The starting design is an antibody Fv modelled against a toxin, or possibly one domain of it.

Target: MKITFAYDKKAQKPHYLVRHRGVDKREFEEVFSGAMVVIGQRGSVLKAVGRTFRGRFLTVVFIRRGGDQYHVVTAWPSKRKQILLWHREMKRR

Starting design: VH: EVQLVQSGAEVKKPGESLKISCKGSGYTFTNKYIGWVRQMPGKGLEWMGMILLSSGDTRYSPSFQGQVTISADKSITTAYLQWSSLKASDTAMYYCARLPFGINYKDPYPWGQGTLVTVSS VL: DIVMTQTPLSSPVTLGQPASISCRSSQSLEEYGLYVYLSWLQQRPGQPPRLLIYKASDRASGVPDRFSGSGAGTDFTLKISRVEAEDVGVYYCMQSLQLPLTFGGGTKVEIK

Predicted starting complex, target first:
């Protein structure tokens, strides 16, 4: 699994840190290794919800660049509606 | 068929080093965490930690942090468990496994056959 | 850490009779009333463990329907409706709600 991040040159850090502090880089490995529920797509850009190992849910906007490569555009802690959607989908699966 | 195949049994003395292996086949394990589980003689199961094969990301149980090293070689789909200095209390059966993390129970969750490690003077 | 407590320690059962195993967790294993992070493993003598039940009640592939799981919150039960000789072994509950992953102490099922 290779994860790259869209970078904010002005702030000199990844976009997900500029907008949403408290998301840990290791949490992306957790959510991409598990089941995600796609809630939107615009061309090659996906928006999906995933669960971390401690039960935090992230909404991630990313591009899958083939195989095990993910380019994360941004991410944030999921809202309750998105978390419930994820749980309903996992119950159905 | 989906398998985790472990290295053979080991007989060691206290103070010696050891590295045991767990090789996956028949499925794409590179984006999966592989866990290590200890079973002491006549005892239950203990989760030691796990590794994501593709990135080398490792997670340790607090009870095993600093006691062992978990590593991987993704080019051969293999995870390793390693001791720098074995103790008699390390005598146990060691399993590698893909353990269920909540969500995709349609995927396979194989266990290795186990590696018996005996540490005695 | 989430503590998992199993009872009984040993369950001797007459062939063809039911067996029941209890597992309790130190905190709820449910999320949103929709998902339960409880699994059961079976370890036959001389063999590695195998996944038996997940989501508290769903059987893994190839597991006979004489095995059933139930429970919610902190209290879970594994039942074997009619014990067969091949069911001898040790059964473990496991929680996957959070790290570290933790197991119950095990329940030995044996034929008396």
């Amino acid at each position: 699994m290779k994860i790259t991040f869209a970078y904010d040159k002005k702030a000199q850090k990844p976009h997900y840190l500029v907008r949403h502090r408290g998301v840990d880089k290791r949490e992306f490995e957790e959510v991409f290794s598990g089941a995600m529920v796609v809630i939107g797509q615009r061309g090659s850009v996906l928006k999906a919800v995933g669960r971390t190992f401690r039960g935090r849910f992230l909404t991630v906007v990313f591009i899958r660049r083939g195989g095990d490569q993910y380019h994360v555009v941004t991410a944030w802690p999921s809202k309750r509606k998105q978390i419930l959607l994820w749980h309903r989908e996992m119950k159905r699966r | 068929e989906v398998q985790l195949v472990q290295s053979g049994a080991e007989v060691k003395k206290p103070g010696e080093s050891l590295k045991i292996s767990c090789k996956g086949s028949g499925y794409t394990f590179t984006n999966k965490y592989i866990g290590w589980v200890r079973q002491m003689p006549g005892k239950g199961l203990e989760w030691m930690g796990m590794i994501l094969l593709s990135s080398g990301d490792t997670r340790y149980s607090p009870s095993f942090q600093g006691q062992v090293t978990i590593s991987a070689d993704k080019s051969i789909t293999t995870a390793y468990l390693q001791w720098s200095s074995l103790k008699a209390s390390d005598t146990a059966m060691y399993y590698c496994a893909r353990l269920p993390f909540g969500i995709n129970y349609k995927d396979p969750y194989p266990w290795g056959q186990g590696t018996l490690v005996t540490v005695s003077s | 850490d989430i503590v998992m407590t199993q009872t009984p320690l040993s369950s001797p059962v007459t062939l063809g009779q039911p067996a029941s195993i209890s597992c309790r967790s130190s905190q709820s294993l449910e999320e949103y009333g929709l998902y339960v992070y409880l699994s059961w493993l079976q370890q036959r003598p001389g063999q590695p463990p195998r996944l038996l039940i997940y989501k508290a009640s769903d059987r893994a592939s190839g597991v006979p329907d004489r095995f059933s799981g139930s429970g919610a919150g902190t209290d879970f039960t594994l039942k074997i409706s009619r014990v067969e000789a091949e069911d001898v072994g040790v059964y473990y509950c496991m929680q996957s709600l959070q790290l570290p992953l933790t197991f119950g102490g095990g329940t030995k099922v044996e034929i008396k």

Binder residues are marked heavy or light and numbered sequentially along each chain, not by an antibody scheme; unmarked residues are the target's. Heavy Y33, heavy M50, heavy F101 and light L99 surround F53. Heavy CDR2 faces M1 and the charged R26, E29 and E30, while light CDR1 meets R51 and the helix bearing L84 and H87.

All structures and outcomes come from a prediction model and its rating of the interface, not from experiments.

## Candidate 1

Heavy N31 rests against M1. What does the bulkier heavy N31Y do?

Prediction: It scores below the parent sequence. No reliable pose emerges, so crowding by the ring is only a guess.

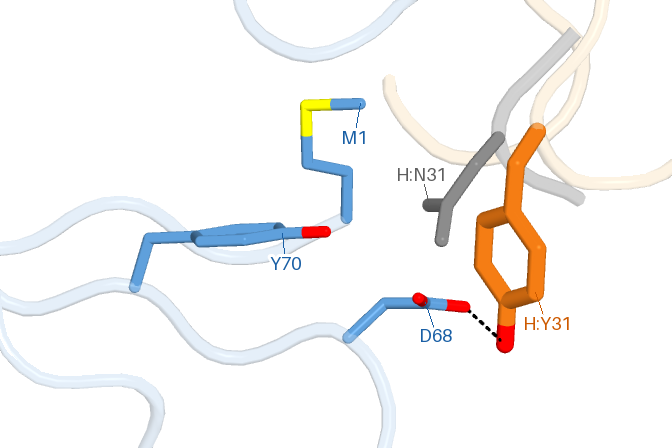
Heavy N31Y near M1, D68 and Y70, with the old side chain gray, the new one orange and target residues blue. Dashes in these pictures mark polar contacts in a single prediction; the text follows the consensus of the predictions, so the two can differ.

## Candidate 2

Heavy D57 forms a salt bridge with R26 but lies near the like-charged E29. How does heavy D57N fare?

Prediction: It scores above the parent sequence and replaces it. Asparagine still touches R26 and hydrogen-bonds to E29, so relief from repulsion probably outweighs the lost salt bridge.

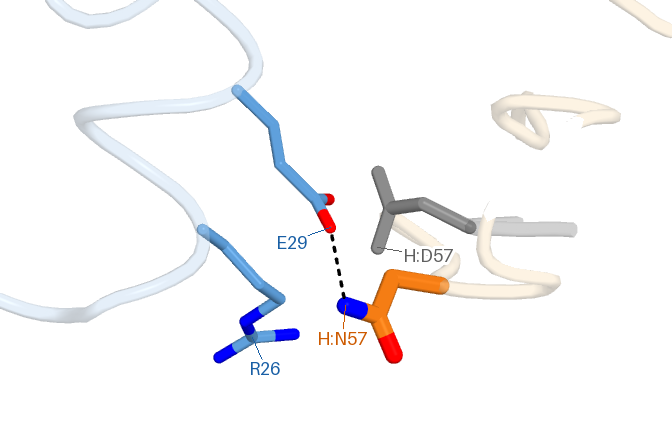
Heavy D57N with R26 and E29.

## Candidate 3

Light Y32 lies across R80, I83, L84 and H87, and light S96 grazes R51. What follows from light Y32D + light S96P?

Prediction: The pair scores below the parent sequence. Aspartate gains a salt bridge to R80 but leaves I83 and H87, while proline still grazes R51. Lost packing or a constrained backbone could be responsible.

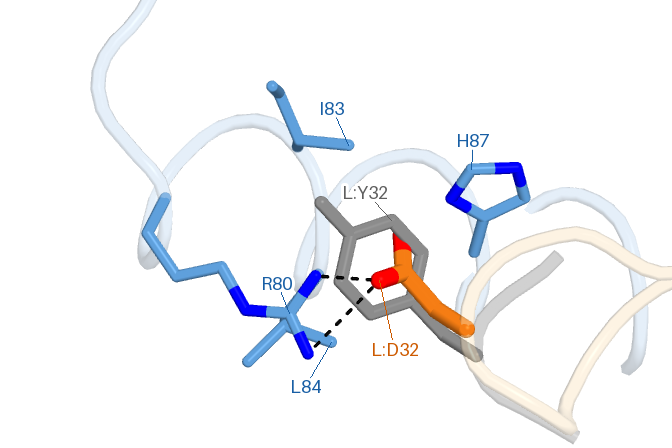
Light Y32D with R80, I83, L84 and H87.

## Candidate 4

Heavy G102 has no lasting contact, light Y32 covers the helix, and light Y37 hydrogen-bonds to R51. What about heavy G102N + light Y32L + light Y37F?

Prediction: It scores about level with the parent sequence, which stays. Asparagine bonds to the backbones of A35 and R51, leucine keeps only L84 and H87, and phenylalanine loses the R51 bond but reaches W86. Gains and losses may cancel.

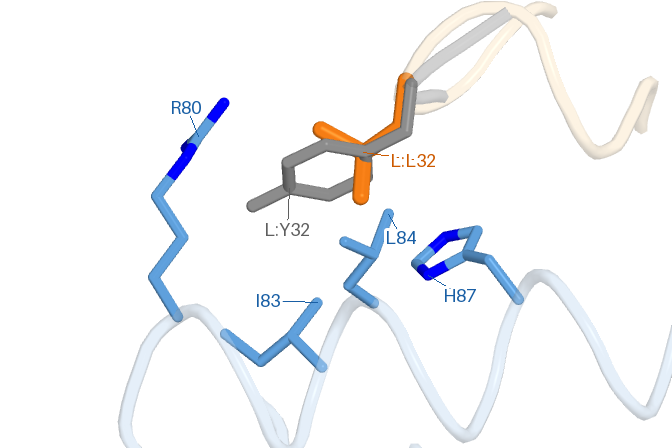
Light Y32L with R80, I83, L84 and H87.

## Candidate 5

Heavy F101 touches F53, heavy N104 has no regular partner, and light Y32 lines the helix. Where does heavy F101H + heavy N104P + light Y32L land?

Prediction: Below the parent sequence. Histidine retains F53, proline finds no partner, and leucine again covers less helix. A more polar ring may suit F53 less well, but no mutation is isolated.

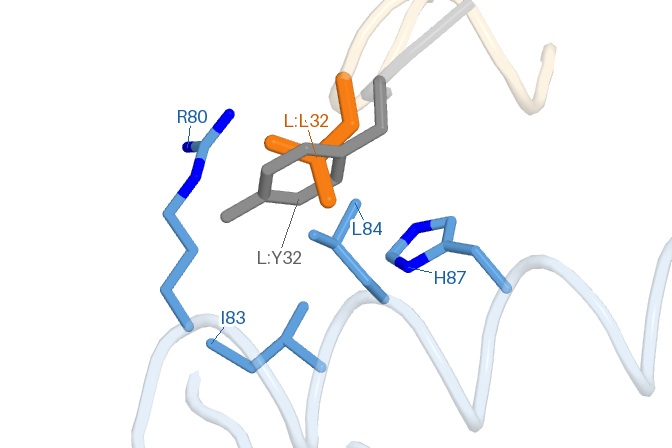
Light Y32L beside R80, I83, L84 and H87.

## Candidate 6

Heavy M50 touches F53; heavy R59 pairs with E30 but sits near the positive R26 and R54. What does heavy M50Y + heavy R59F change?

Prediction: The score is essentially unchanged, and the parent sequence stays. Tyrosine keeps F53 and hydrogen-bonds to E30, while phenylalanine makes no lasting contact. The new bond and reduced repulsion may offset the lost salt bridge.

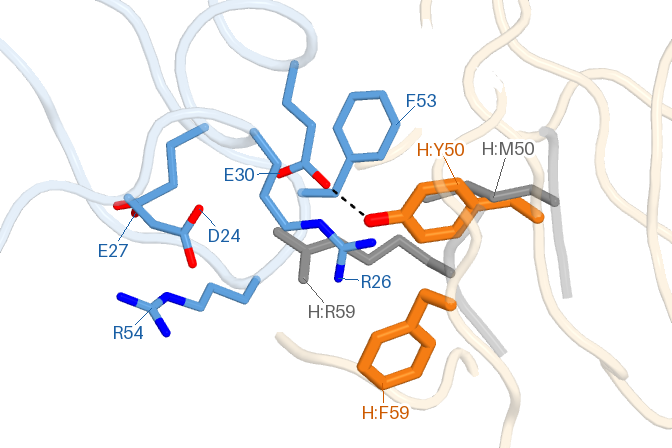
Heavy M50Y + heavy R59F near R26, E30, F53 and R54.

## Candidate 7

Heavy L52 now leans on E29, and heavy G102 remains unengaged. How does heavy L52I + heavy G102N compare?

Prediction: It scores above the parent sequence, and both mutations carry forward. Isoleucine touches E29, S33 and F53. Asparagine hydrogen-bonds to R51 and the backbones of A35, R51 and T52, plausibly anchoring heavy CDR3, though either mutation could supply the gain.

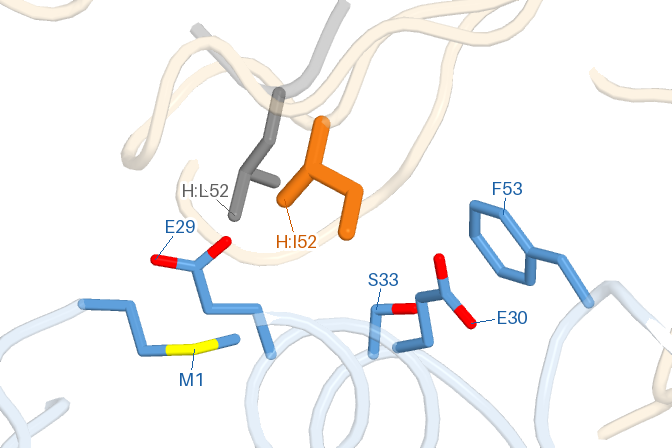
Heavy L52I near E29, S33 and F53.

## Candidate 8

Heavy P108 lacks a stable contact, light E31 hydrogen-bonds to H87, and light L34 touches H87 and R88. What comes of heavy P108E + light E31L + light L34G?

Prediction: The score falls below that of the parent sequence. Light L31 only brushes H87, light G34 only brushes K91, and heavy E108 remains unengaged. A looser hold on the helix is the likely cost.

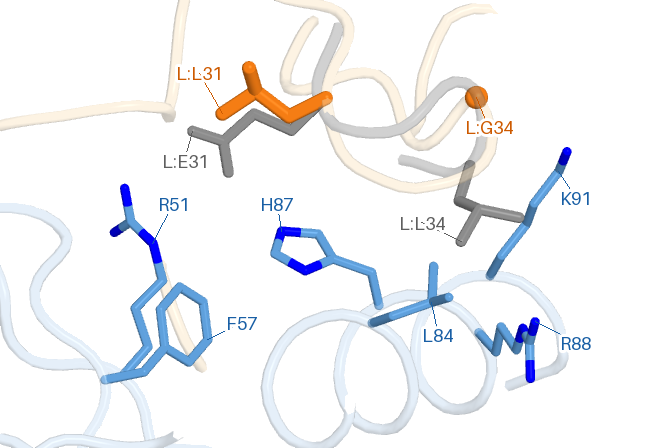
Light E31L + light L34G near R51, H87, R88 and K91.

## Candidate 9

Heavy I103 grazes A35 and M90, light Y32 spans the helix, and light Y37 bonds to R51 and H87. How does heavy I103T + light Y32L + light Y37F fare?

Prediction: This candidate scores above the parent sequence and takes its place. Threonine remains peripheral, leucine touches L84 and H87, and phenylalanine rests on R51. The benefit may be indirect, since light E31 gains a salt bridge to R51 and heavy N104 bonds to R93.

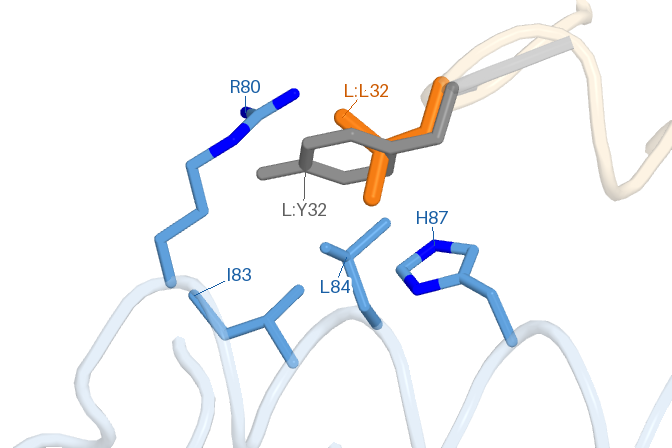
Light Y32L near R80, I83, L84 and H87.

## Candidate 10

Heavy I52 touches E29, S33 and F53; light E31 bonds to R51 and H87; light L32 meets L84 and H87. What does heavy I52L + light E31L + light L32Y do?

Prediction: It scores far below the parent sequence, with no dependable pose. The other mutations restore earlier residues, making the loss of light E31 the main suspect.

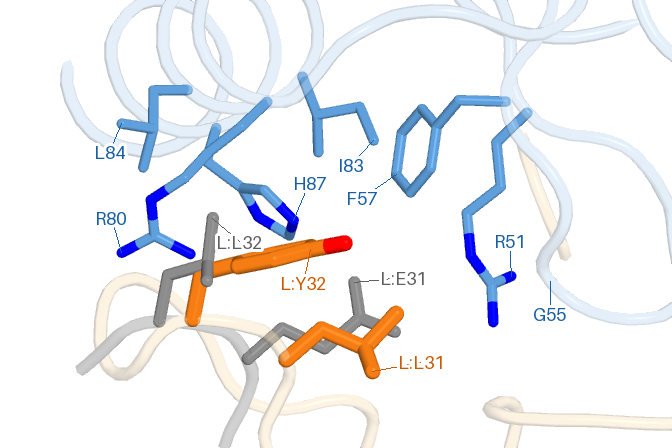
Light E31L + light L32Y near R51, L84 and H87.

## Candidate 11

Heavy F101 sits against F53, and light E31 links R51 and H87. What about heavy F101R + light E31L?

Prediction: The pair lands far below the parent sequence and cannot be placed reliably. Removing the partner of R51 while putting a charge near F53 may undermine both patches.

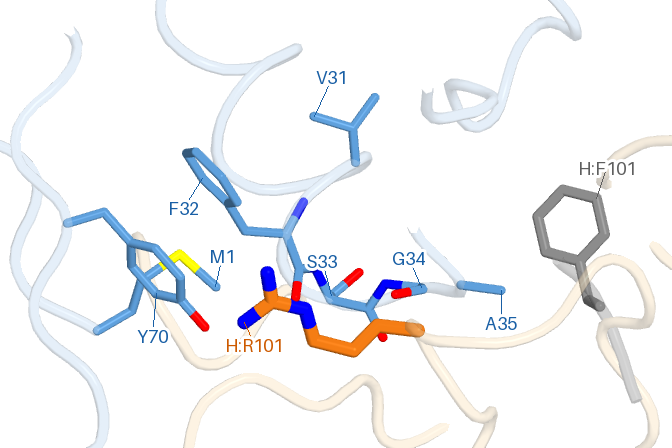
Heavy F101R laid onto the parent sequence's pose, near F32, S33, G34 and A35.

## Candidate 12

Heavy S55 touches E29, and light D58 grazes R93. Where does heavy S55I + light D58G score?

Prediction: Below the parent sequence. Isoleucine contacts M1 and E29, heavy I52 loses E29, and glycine has no lasting partner. A hydrophobic group may suit this acidic spot poorly, though the glycine could also matter.

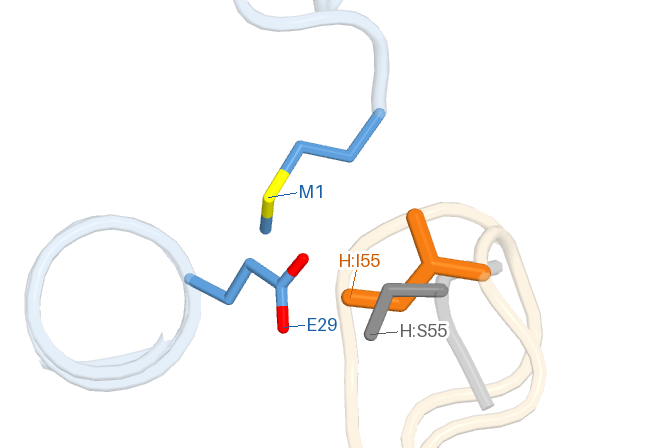
Heavy S55I with M1 and E29.

## Candidate 13

Light L32 contacts L84 and H87. What does the longer side chain of light L32M do?

Prediction: It roughly ties with the parent sequence and is not kept. Methionine also reaches R80 and I83, suggesting that wider coverage here adds little.

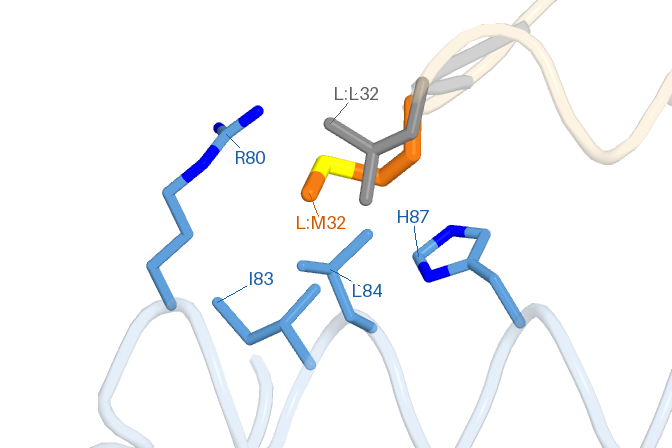
Light L32M with R80, I83, L84 and H87.

## Candidate 14

Heavy Y33 touches F53, heavy I52 meets E29, S33 and F53, and heavy Y105 rests on M90. How does heavy Y33F + heavy I52L + heavy Y105P compare?

Prediction: It scores above the parent sequence, and all three carry forward. Phenylalanine adds S33, leucine keeps only E29, proline meets M90 and R93, and heavy S55 bonds to E29. Better packing or a stiffer heavy CDR3 may contribute, but the effects cannot be separated.

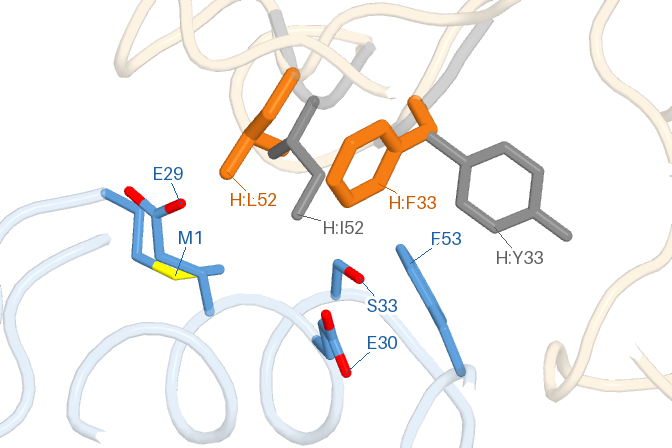
Heavy Y33F + heavy I52L near E29, S33 and F53.

## Candidate 15

Heavy L52 touches E29, heavy K106 grazes R93, and light L32 meets L84 and H87. What follows from heavy L52I + heavy K106G + light L32D?

Prediction: The combination scores below the parent sequence. Isoleucine regains F53, glycine is unengaged, and aspartate adds a hydrogen bond to H87. These contacts do not explain the drop; charge beside L84 or a floppier loop might.

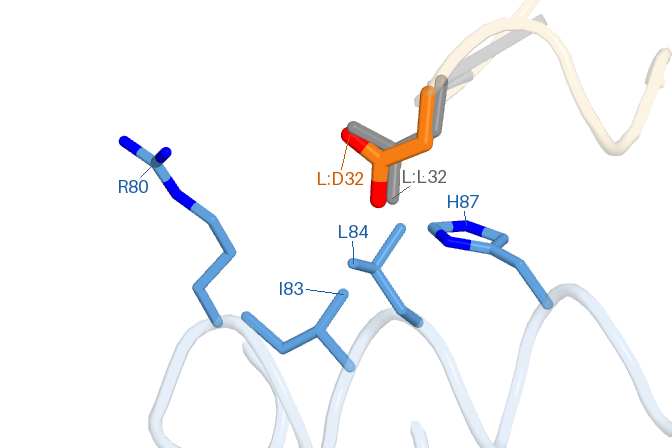
Light L32D with R80, I83, L84 and H87.

## What the target wants

Candidate 14 is the best overall, scoring far above the start with a confidently predicted interface. It carries heavy Y33F + heavy D57N + heavy G102N + heavy I103T + heavy Y105P + light Y32L + light Y37F.

Final design: VH: EVQLVQSGAEVKKPGESLKISCKGSGYTFTNKFIGWVRQMPGKGLEWMGMILLSSGNTRYSPSFQGQVTISADKSITTAYLQWSSLKASDTAMYYCARLPFNTNPKDPYPWGQGTLVTVSS VL: DIVMTQTPLSSPVTLGQPASISCRSSQSLEELGLYVFLSWLQQRPGQPPRLLIYKASDRASGVPDRFSGSGAGTDFTLKISRVEAEDVGVYYCMQSLQLPLTFGGGTKVEIK

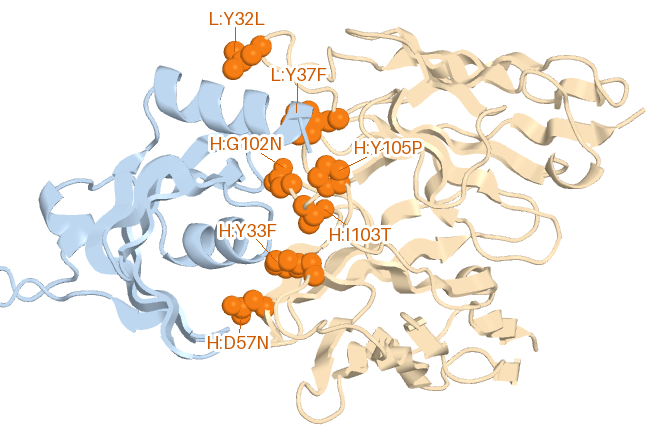
The final complex, with the target pale blue, the binder pale orange and side chains that differ from the start as orange spheres.

The predictions favor nonpolar side chains around F53, supplied by heavy F33, heavy M50, heavy F101 and light L99. Beside E29 they favor neutral hydrogen-bonding groups, heavy S55 and heavy N57. Around R51, the preferred arrangement has acidic light E31, aromatic light F37 and the backbone-bonding amide of heavy N102. Along the helix, leucine or methionine serves at light 32, while heavy P105 meets M90.

The predictions argue against tyrosine at heavy 31 and aspartate at heavy 57. Candidates that replace light E31 or heavy F101, or put aspartate at light 32, also consistently score below their parent sequences, although those mutations appear only in combinations.